Biochemist: How does a small protein grip a surface where oily side chains lie among charged ones that prefer water? That is the problem on this mostly helical site of RhaS, the L-rhamnose operon regulatory protein from Providencia.

The target: MKSVSPKLNNQLSRVERYISEHFDTAIKMTTLADISGLSLSQLNRQFKAIFLITPQQYIQKMRLEHAIELLEDDFSITEISSKCAYADHSAFCRKFKEMTTMTPSQFKRMRSKIDKQRILA

The starting minibinder: QSESERLAEAAERELAESAELAREYIRRRKEGDGGEDFSEIRRRLRRSLVDLAFLLPQLEESKDPDAAVIAILEKIIMVLIMLLMANRN

Structural biologist: Every structure and binding effect here is a computed estimate that only experiments could confirm. Each step mutates the working design, meaning the best binder so far.

Biochemist: Take valine 50 to glutamine, alanine 53 to leucine and methionine 78 to lysine together.

Structural biologist: On binder helix 2, Val50 rests against target Lys61, Leu64 and Glu65, and Ala53 against target Met99. On helix 3, Met78 meets target Met102. The variant scores far below the start and has no reliable bound arrangement. Burying polar groups may be costly, but the three effects cannot be separated.

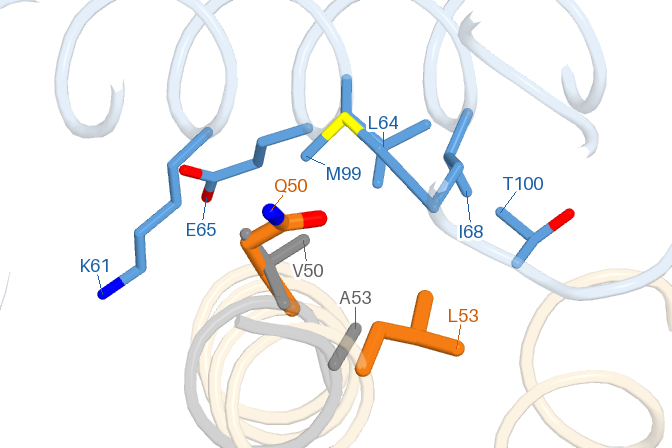
Valine 50 to glutamine and alanine 53 to leucine near target Leu64 and Met99, with old side chains gray, new ones orange and target residues blue. These views use one predicted model apiece and draw its polar contacts as dashes; the text goes by what most predictions agree on, which may be fewer bonds.

Biochemist: What about isoleucine 81 to valine?

Structural biologist: Ile81, on helix 3, touches target Met102, Phe107 and Met110. The modelled interaction gets weaker. Valine, one carbon smaller, no longer reaches Met110, probably leaving this hydrophobic patch less well covered.

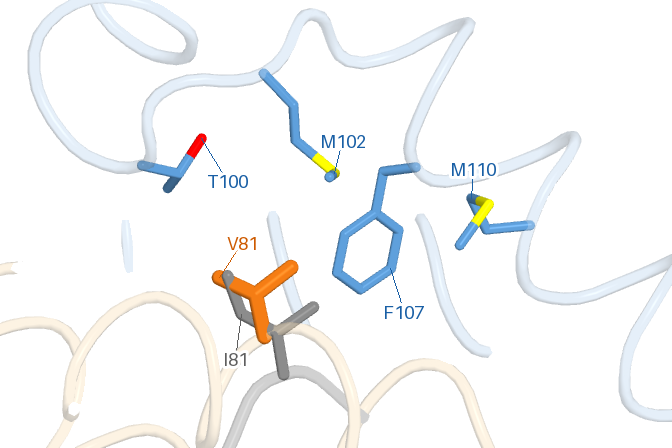
Isoleucine 81 to valine beside target Met102, Phe107 and Met110.

Biochemist: And arginine 42 to glutamine?

Structural biologist: Arg42, on helix 2, forms a salt bridge with target Glu72. The mutation is expected to reduce affinity sharply. Glutamine only grazes that glutamate, suggesting that arginine's charge and reach matter.

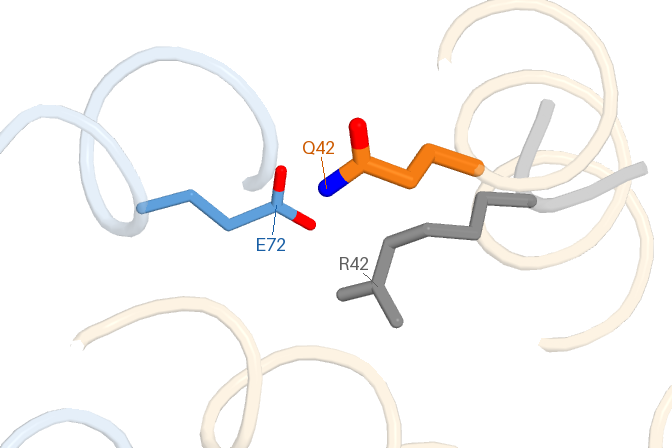
Arginine 42 to glutamine beside target Glu72.

Biochemist: How does aspartate 51 to glutamine fare?

Structural biologist: Asp51, on helix 2, pairs with target Lys61. Replacing it is predicted to diminish binding greatly. The salt bridge becomes a hydrogen bond, probably a poor substitute. Binder Glu3 also loses its bridge to target Lys48, and binder Arg6 its hydrogen bond to the backbone of target Ala49.

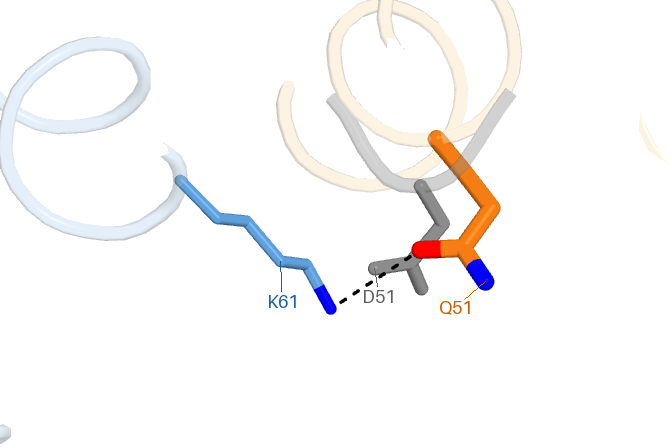
Aspartate 51 to glutamine beside target Lys61.

Biochemist: Consider leucine 55 to arginine, isoleucine 81 to valine and methionine 82 to glutamine.

Structural biologist: Leu55 on helix 2 and Met82 on helix 3 have no lasting target contact, while Ile81 covers the hydrophobic patch. The combination scores above the start and becomes the working design. Binder Arg55 and Leu7 now lie against target Leu52, Val81 keeps target Met102 and Phe107, and Gln82 brushes target Met110, Ile114 and Ile119. Since Val81 alone scores lower, one or both companions presumably compensate, perhaps through arginine's long hydrocarbon stem covering the leucine.

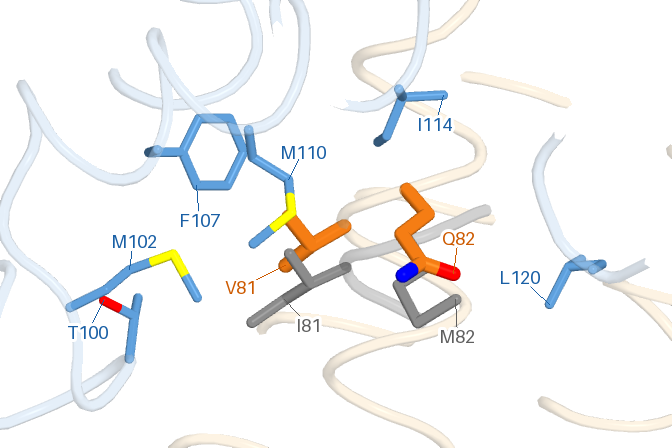
Isoleucine 81 to valine and methionine 82 to glutamine near target Phe107, Met110 and Ile114.

Biochemist: From there, isoleucine 26 to serine?

Structural biologist: Ile26, on helix 1, just skims target Leu120. The variant scores about level, so it is not adopted. Serine skims the same residue, a contact that seems to contribute little.

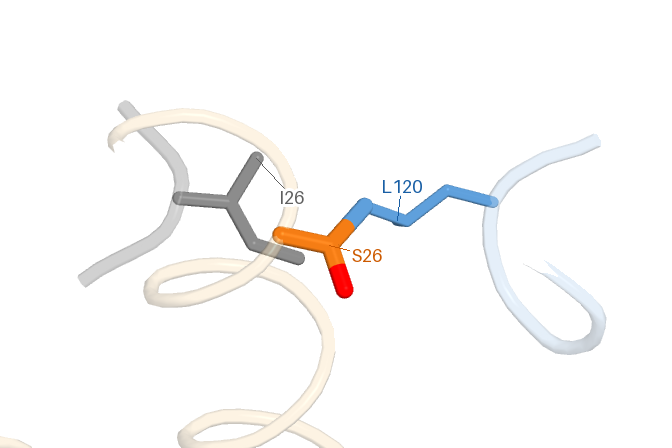
Isoleucine 26 to serine near target Leu120.

Biochemist: What does glutamate 17 to arginine do?

Structural biologist: Glu17, on helix 1, has no regular target partner. Predicted binding hardly moves, and the working design stays. Arginine finds no partner either, and binder Leu7 leaves target Leu52 at no evident cost.

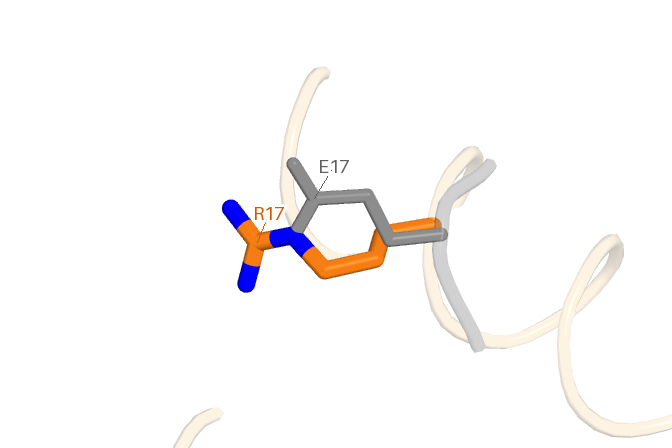
Glutamate 17 to arginine, with no target residue close enough to draw.

Biochemist: And serine 4 to glutamate?

Structural biologist: Ser4, early in helix 1, makes no persistent target contact. Expected affinity is essentially unchanged, so serine remains. Glutamate also makes none, probably lying too far away.

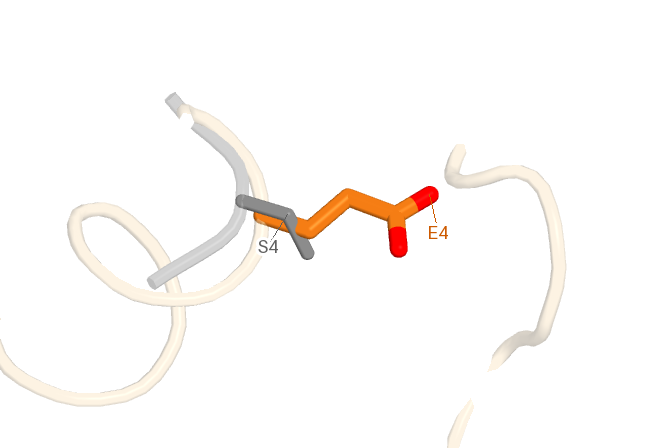
Serine 4 to glutamate, with no target residue in drawing range.

Biochemist: Now arginine 6 to valine, methionine 85 to tyrosine and alanine 86 to isoleucine?

Structural biologist: Arg6, on helix 1, hydrogen-bonds to the backbone of target Ala49. Met85, on helix 3, lies against target Phe107 and Arg111, and Ala86, in the following loop, grazes target Ile114 and Ile119. The modelled interaction gets much weaker. Val6 meets target Leu52, which binder Leu7 leaves; Tyr85 keeps only target Arg111; and Ile86 settles on target Ile114. Losing the hydrogen bond or the flexible methionine's fit could each contribute.

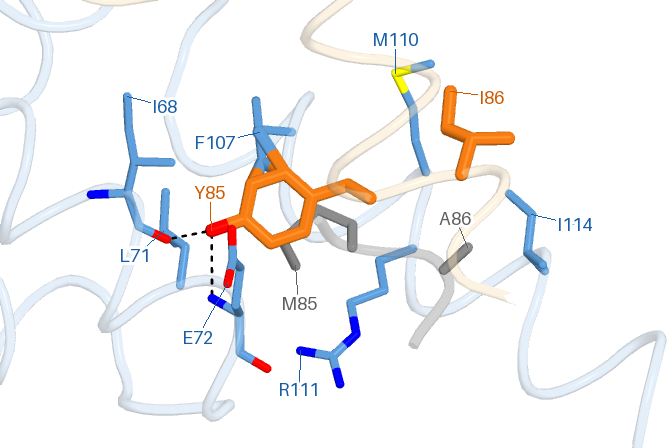
Methionine 85 to tyrosine and alanine 86 to isoleucine near target Phe107, Arg111 and Ile114.

Biochemist: How about glutamate 20 to alanine?

Structural biologist: Glu20, on helix 1, does not engage the target. This step scores much the same and is set aside. Alanine is equally uninvolved, which likely explains it.

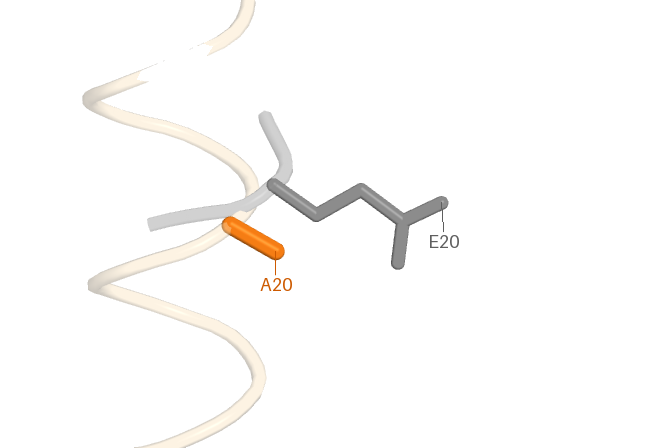
Glutamate 20 to alanine, with no target residue near enough to show.

Biochemist: What happens with valine 50 to aspartate, methionine 85 to aspartate and arginine 88 to tyrosine?

Structural biologist: Val50 sits among target Lys61, Leu64 and Glu65, and Met85 against target Phe107 and Arg111. Arg88, in the binder's tail, touches target Glu72, hydrogen-bonds to its backbone, and lies against the like-charged target Arg111. The trio is predicted to diminish binding severely. No dependable complex emerges, plausibly because aspartates resist shedding water to occupy nonpolar positions, though losing Arg88 may also count.

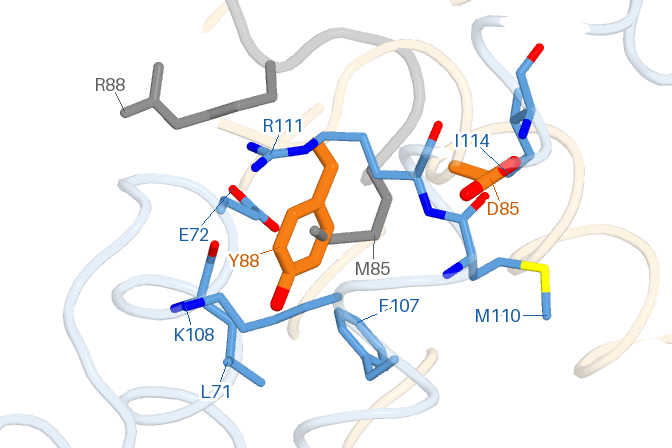
Methionine 85 to aspartate and arginine 88 to tyrosine, overlaid on the earlier design's pose near target Glu72, Phe107 and Arg111.

Biochemist: And leucine 49 to phenylalanine?

Structural biologist: Leu49, on helix 2, contacts target Ile68. The modelled interaction holds steady, and leucine stays. The ring additionally reaches target Thr100 and Phe107, and binder Val81 gains target Met110. The contacts don't explain why that brings no benefit.

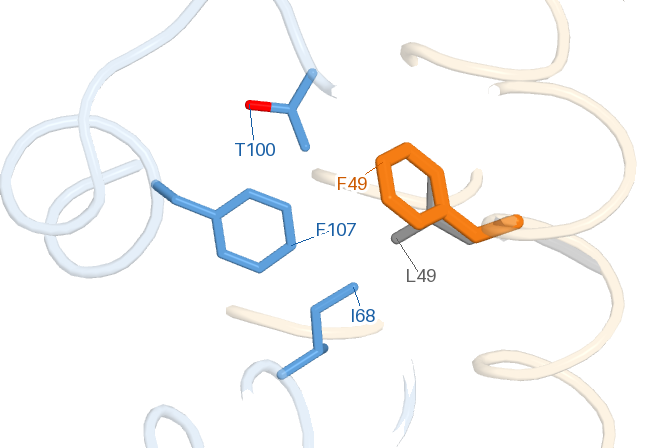
Leucine 49 to phenylalanine among target Ile68, Thr100 and Phe107.

Biochemist: What of phenylalanine 54 to glutamine?

Structural biologist: Phe54, on helix 2, spreads across target Gln57, Gln60, Lys61 and Met99. This scores far below the working design. Glutamine touches target Ile53, Lys61 and Met99 and hydrogen-bonds to the backbone of Gln57, but that apparently cannot replace a broad nonpolar ring.

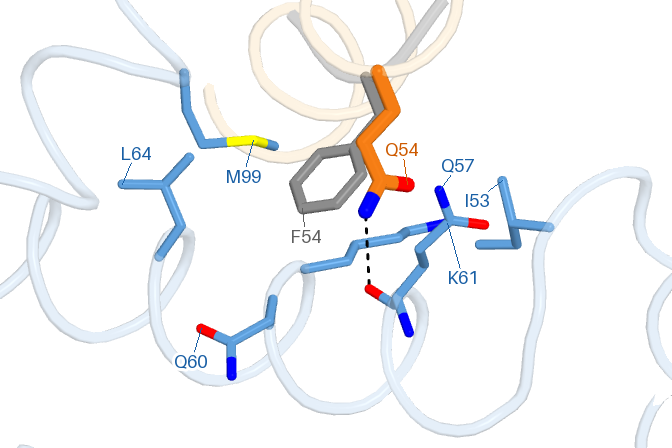
Phenylalanine 54 to glutamine among target Gln57, Gln60, Lys61 and Met99.

Biochemist: Alanine 53 to leucine, by itself?

Structural biologist: In the working design, Ala53 scarcely reaches target Met99. The mutation is expected to enhance affinity and is carried forward. Leucine rests on target Thr100, probably filling spare room. Binder Val81 gains target Met110, and binder Met85 gains target Leu71. Binder Arg46 gains target Glu65 while giving up a bridge to Glu69 and packing against Glu72, and binder Leu49 leaves target Ile68. So the first step's loss more likely involves its other mutations.

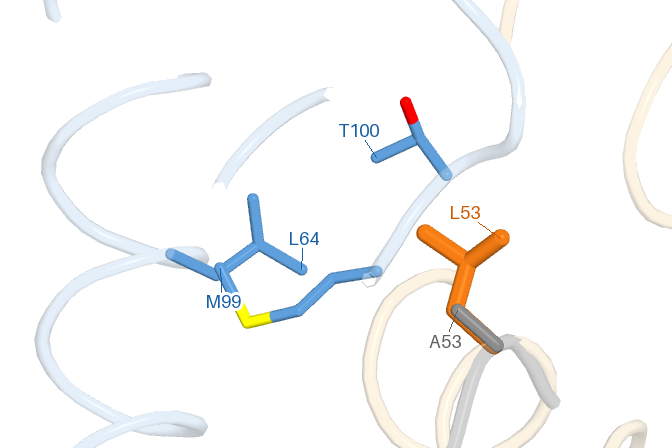
Alanine 53 to leucine near target Leu64, Met99 and Thr100.

Biochemist: Then alanine 86 to glutamate?

Structural biologist: Ala86 now lightly touches target Arg111. Predicted affinity stays similar, so alanine is retained. Glutamate bridges to target Lys116, binder Ala22 and Arg23 reach target Leu120, and binder Lys75 reaches target Ile119. Such peripheral contacts may gain little over contact with water.

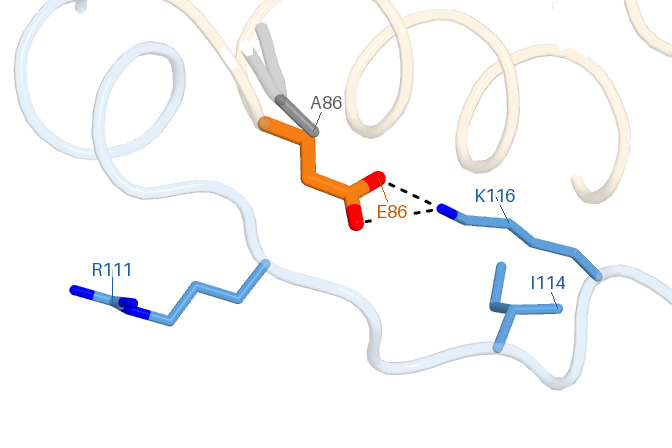
Alanine 86 to glutamate near target Arg111 and Lys116.

Biochemist: Take methionine 78 to valine, leucine 84 to threonine and alanine 86 to aspartate.

Structural biologist: On helix 3, Met78 now meets target Met110 and Leu84 meets target Glu72, while Ala86 skims target Arg111. The set scores about even and is not kept. Val78 and Thr84 make only glancing contacts, and Asp86 approaches the like-charged target Asp115. Binder Met85 loses target Lys108, while binder Arg46 trades packing against target Glu65 for a bridge to Glu69, possibly offsetting the losses.

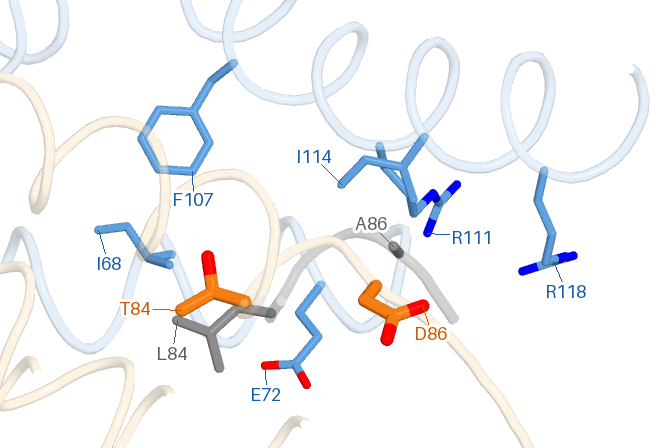
Alanine 86 to aspartate and leucine 84 to threonine near target Glu72 and Arg111.

Biochemist: And isoleucine 26 to methionine?

Structural biologist: Ile26 by now lies against target Ile119. There is no appreciable change in modelled binding, and isoleucine stays. Methionine holds no stable contact, again suggesting that this position matters little.

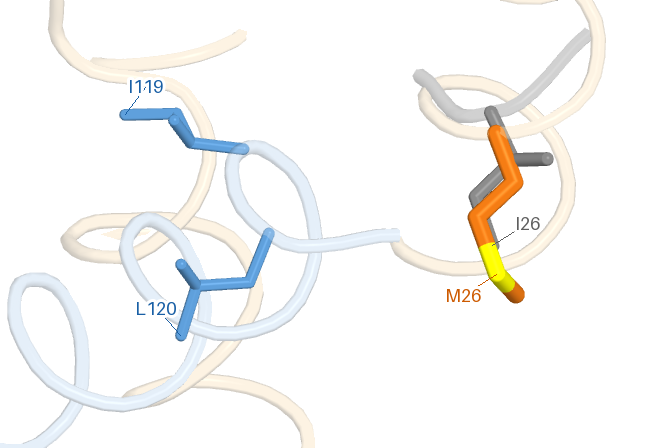
Isoleucine 26 to methionine near target Ile119 and Leu120.

Biochemist: What about arginine 6 to leucine, valine 50 to isoleucine and glutamine 58 to aspartate?

Structural biologist: Arg6 hydrogen-bonds to the target backbone at Ala49 and touches target Leu52, whose backbone bonds to Gln58 of binder helix 2. Val50 contacts target Lys61, Leu64 and Glu65. These mutations are expected to reduce affinity greatly. Ile50 keeps valine's partners, but Leu6 and Asp58 disengage, binder Leu7 loses target Leu52, and binder Phe54 loses target Gln60. The missing backbone bonds are plausible causes, though crowding by isoleucine is not excluded.

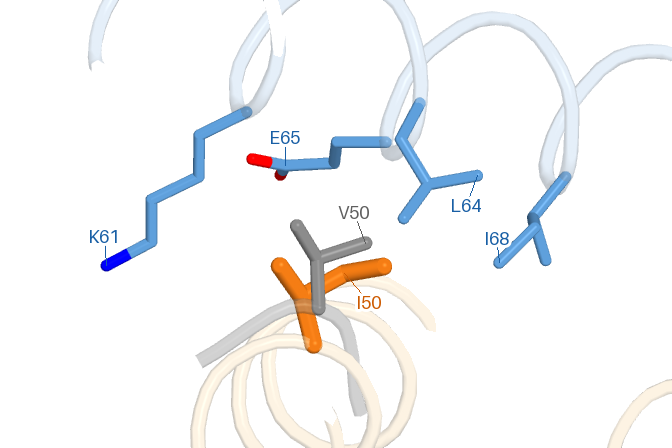
Valine 50 to isoleucine among target Lys61, Leu64 and Glu65.

Biochemist: And arginine 42 to glutamate, leucine 83 to tyrosine and leucine 84 to lysine?

Structural biologist: Arg42 bridges to target Glu72, Leu84 leans on that same residue, and Leu83, on helix 3, touches target Ile119. The variant scores far below the working design and cannot be placed with confidence. Repulsion between Glu42 and target Glu72 would fit the earlier loss with glutamine, but the other mutations may share the blame.

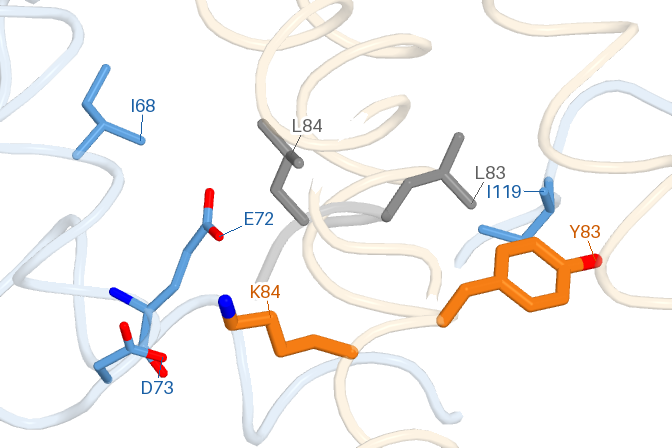
Leucine 84 to lysine and leucine 83 to tyrosine, overlaid on the earlier design's pose near target Glu72 and Ile119.

Biochemist: Which design comes out best overall?

Structural biologist: The one carrying alanine 53 to leucine, leucine 55 to arginine, isoleucine 81 to valine and methionine 82 to glutamine. It scores far above the start, with a confidently predicted interface.

Its sequence: QSESERLAEAAERELAESAELAREYIRRRKEGDGGEDFSEIRRRLRRSLVDLLFRLPQLEESKDPDAAVIAILEKIIMVLVQLLMANRN

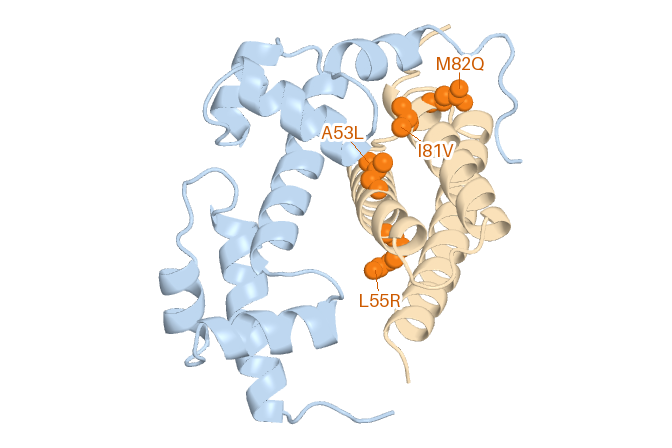
The final complex, with the target pale blue, the binder pale orange and side chains that differ from the start as orange spheres.

Biochemist: So what does this target want from a binder?

Structural biologist: The predictions favor a helix 2 with a nonpolar middle: compact Val50 against target Leu64, leucine at 53 against target Thr100, and aromatic Phe54 against target Met99. They favor complementary charges alongside, with Arg42 facing target Glu72 and Asp51 facing target Lys61. Helix 3 should offer hydrophobic side chains at 81 and 85 to the patch around target Phe107, while Arg6, Arg55 and Gln58 engage the region around target Leu52. The evidence for binder positions 6, 50, 55, 58 and 85 comes only from combined mutations.

Changes at binder positions 4, 17, 20 and 26, or extra peripheral contacts, offer little. The predictions argue against neutralizing either of those salt bridges or trading the ring at 54 for a polar group and, less certainly, against giving up the backbone hydrogen bonds or putting polar side chains at 50 and 85.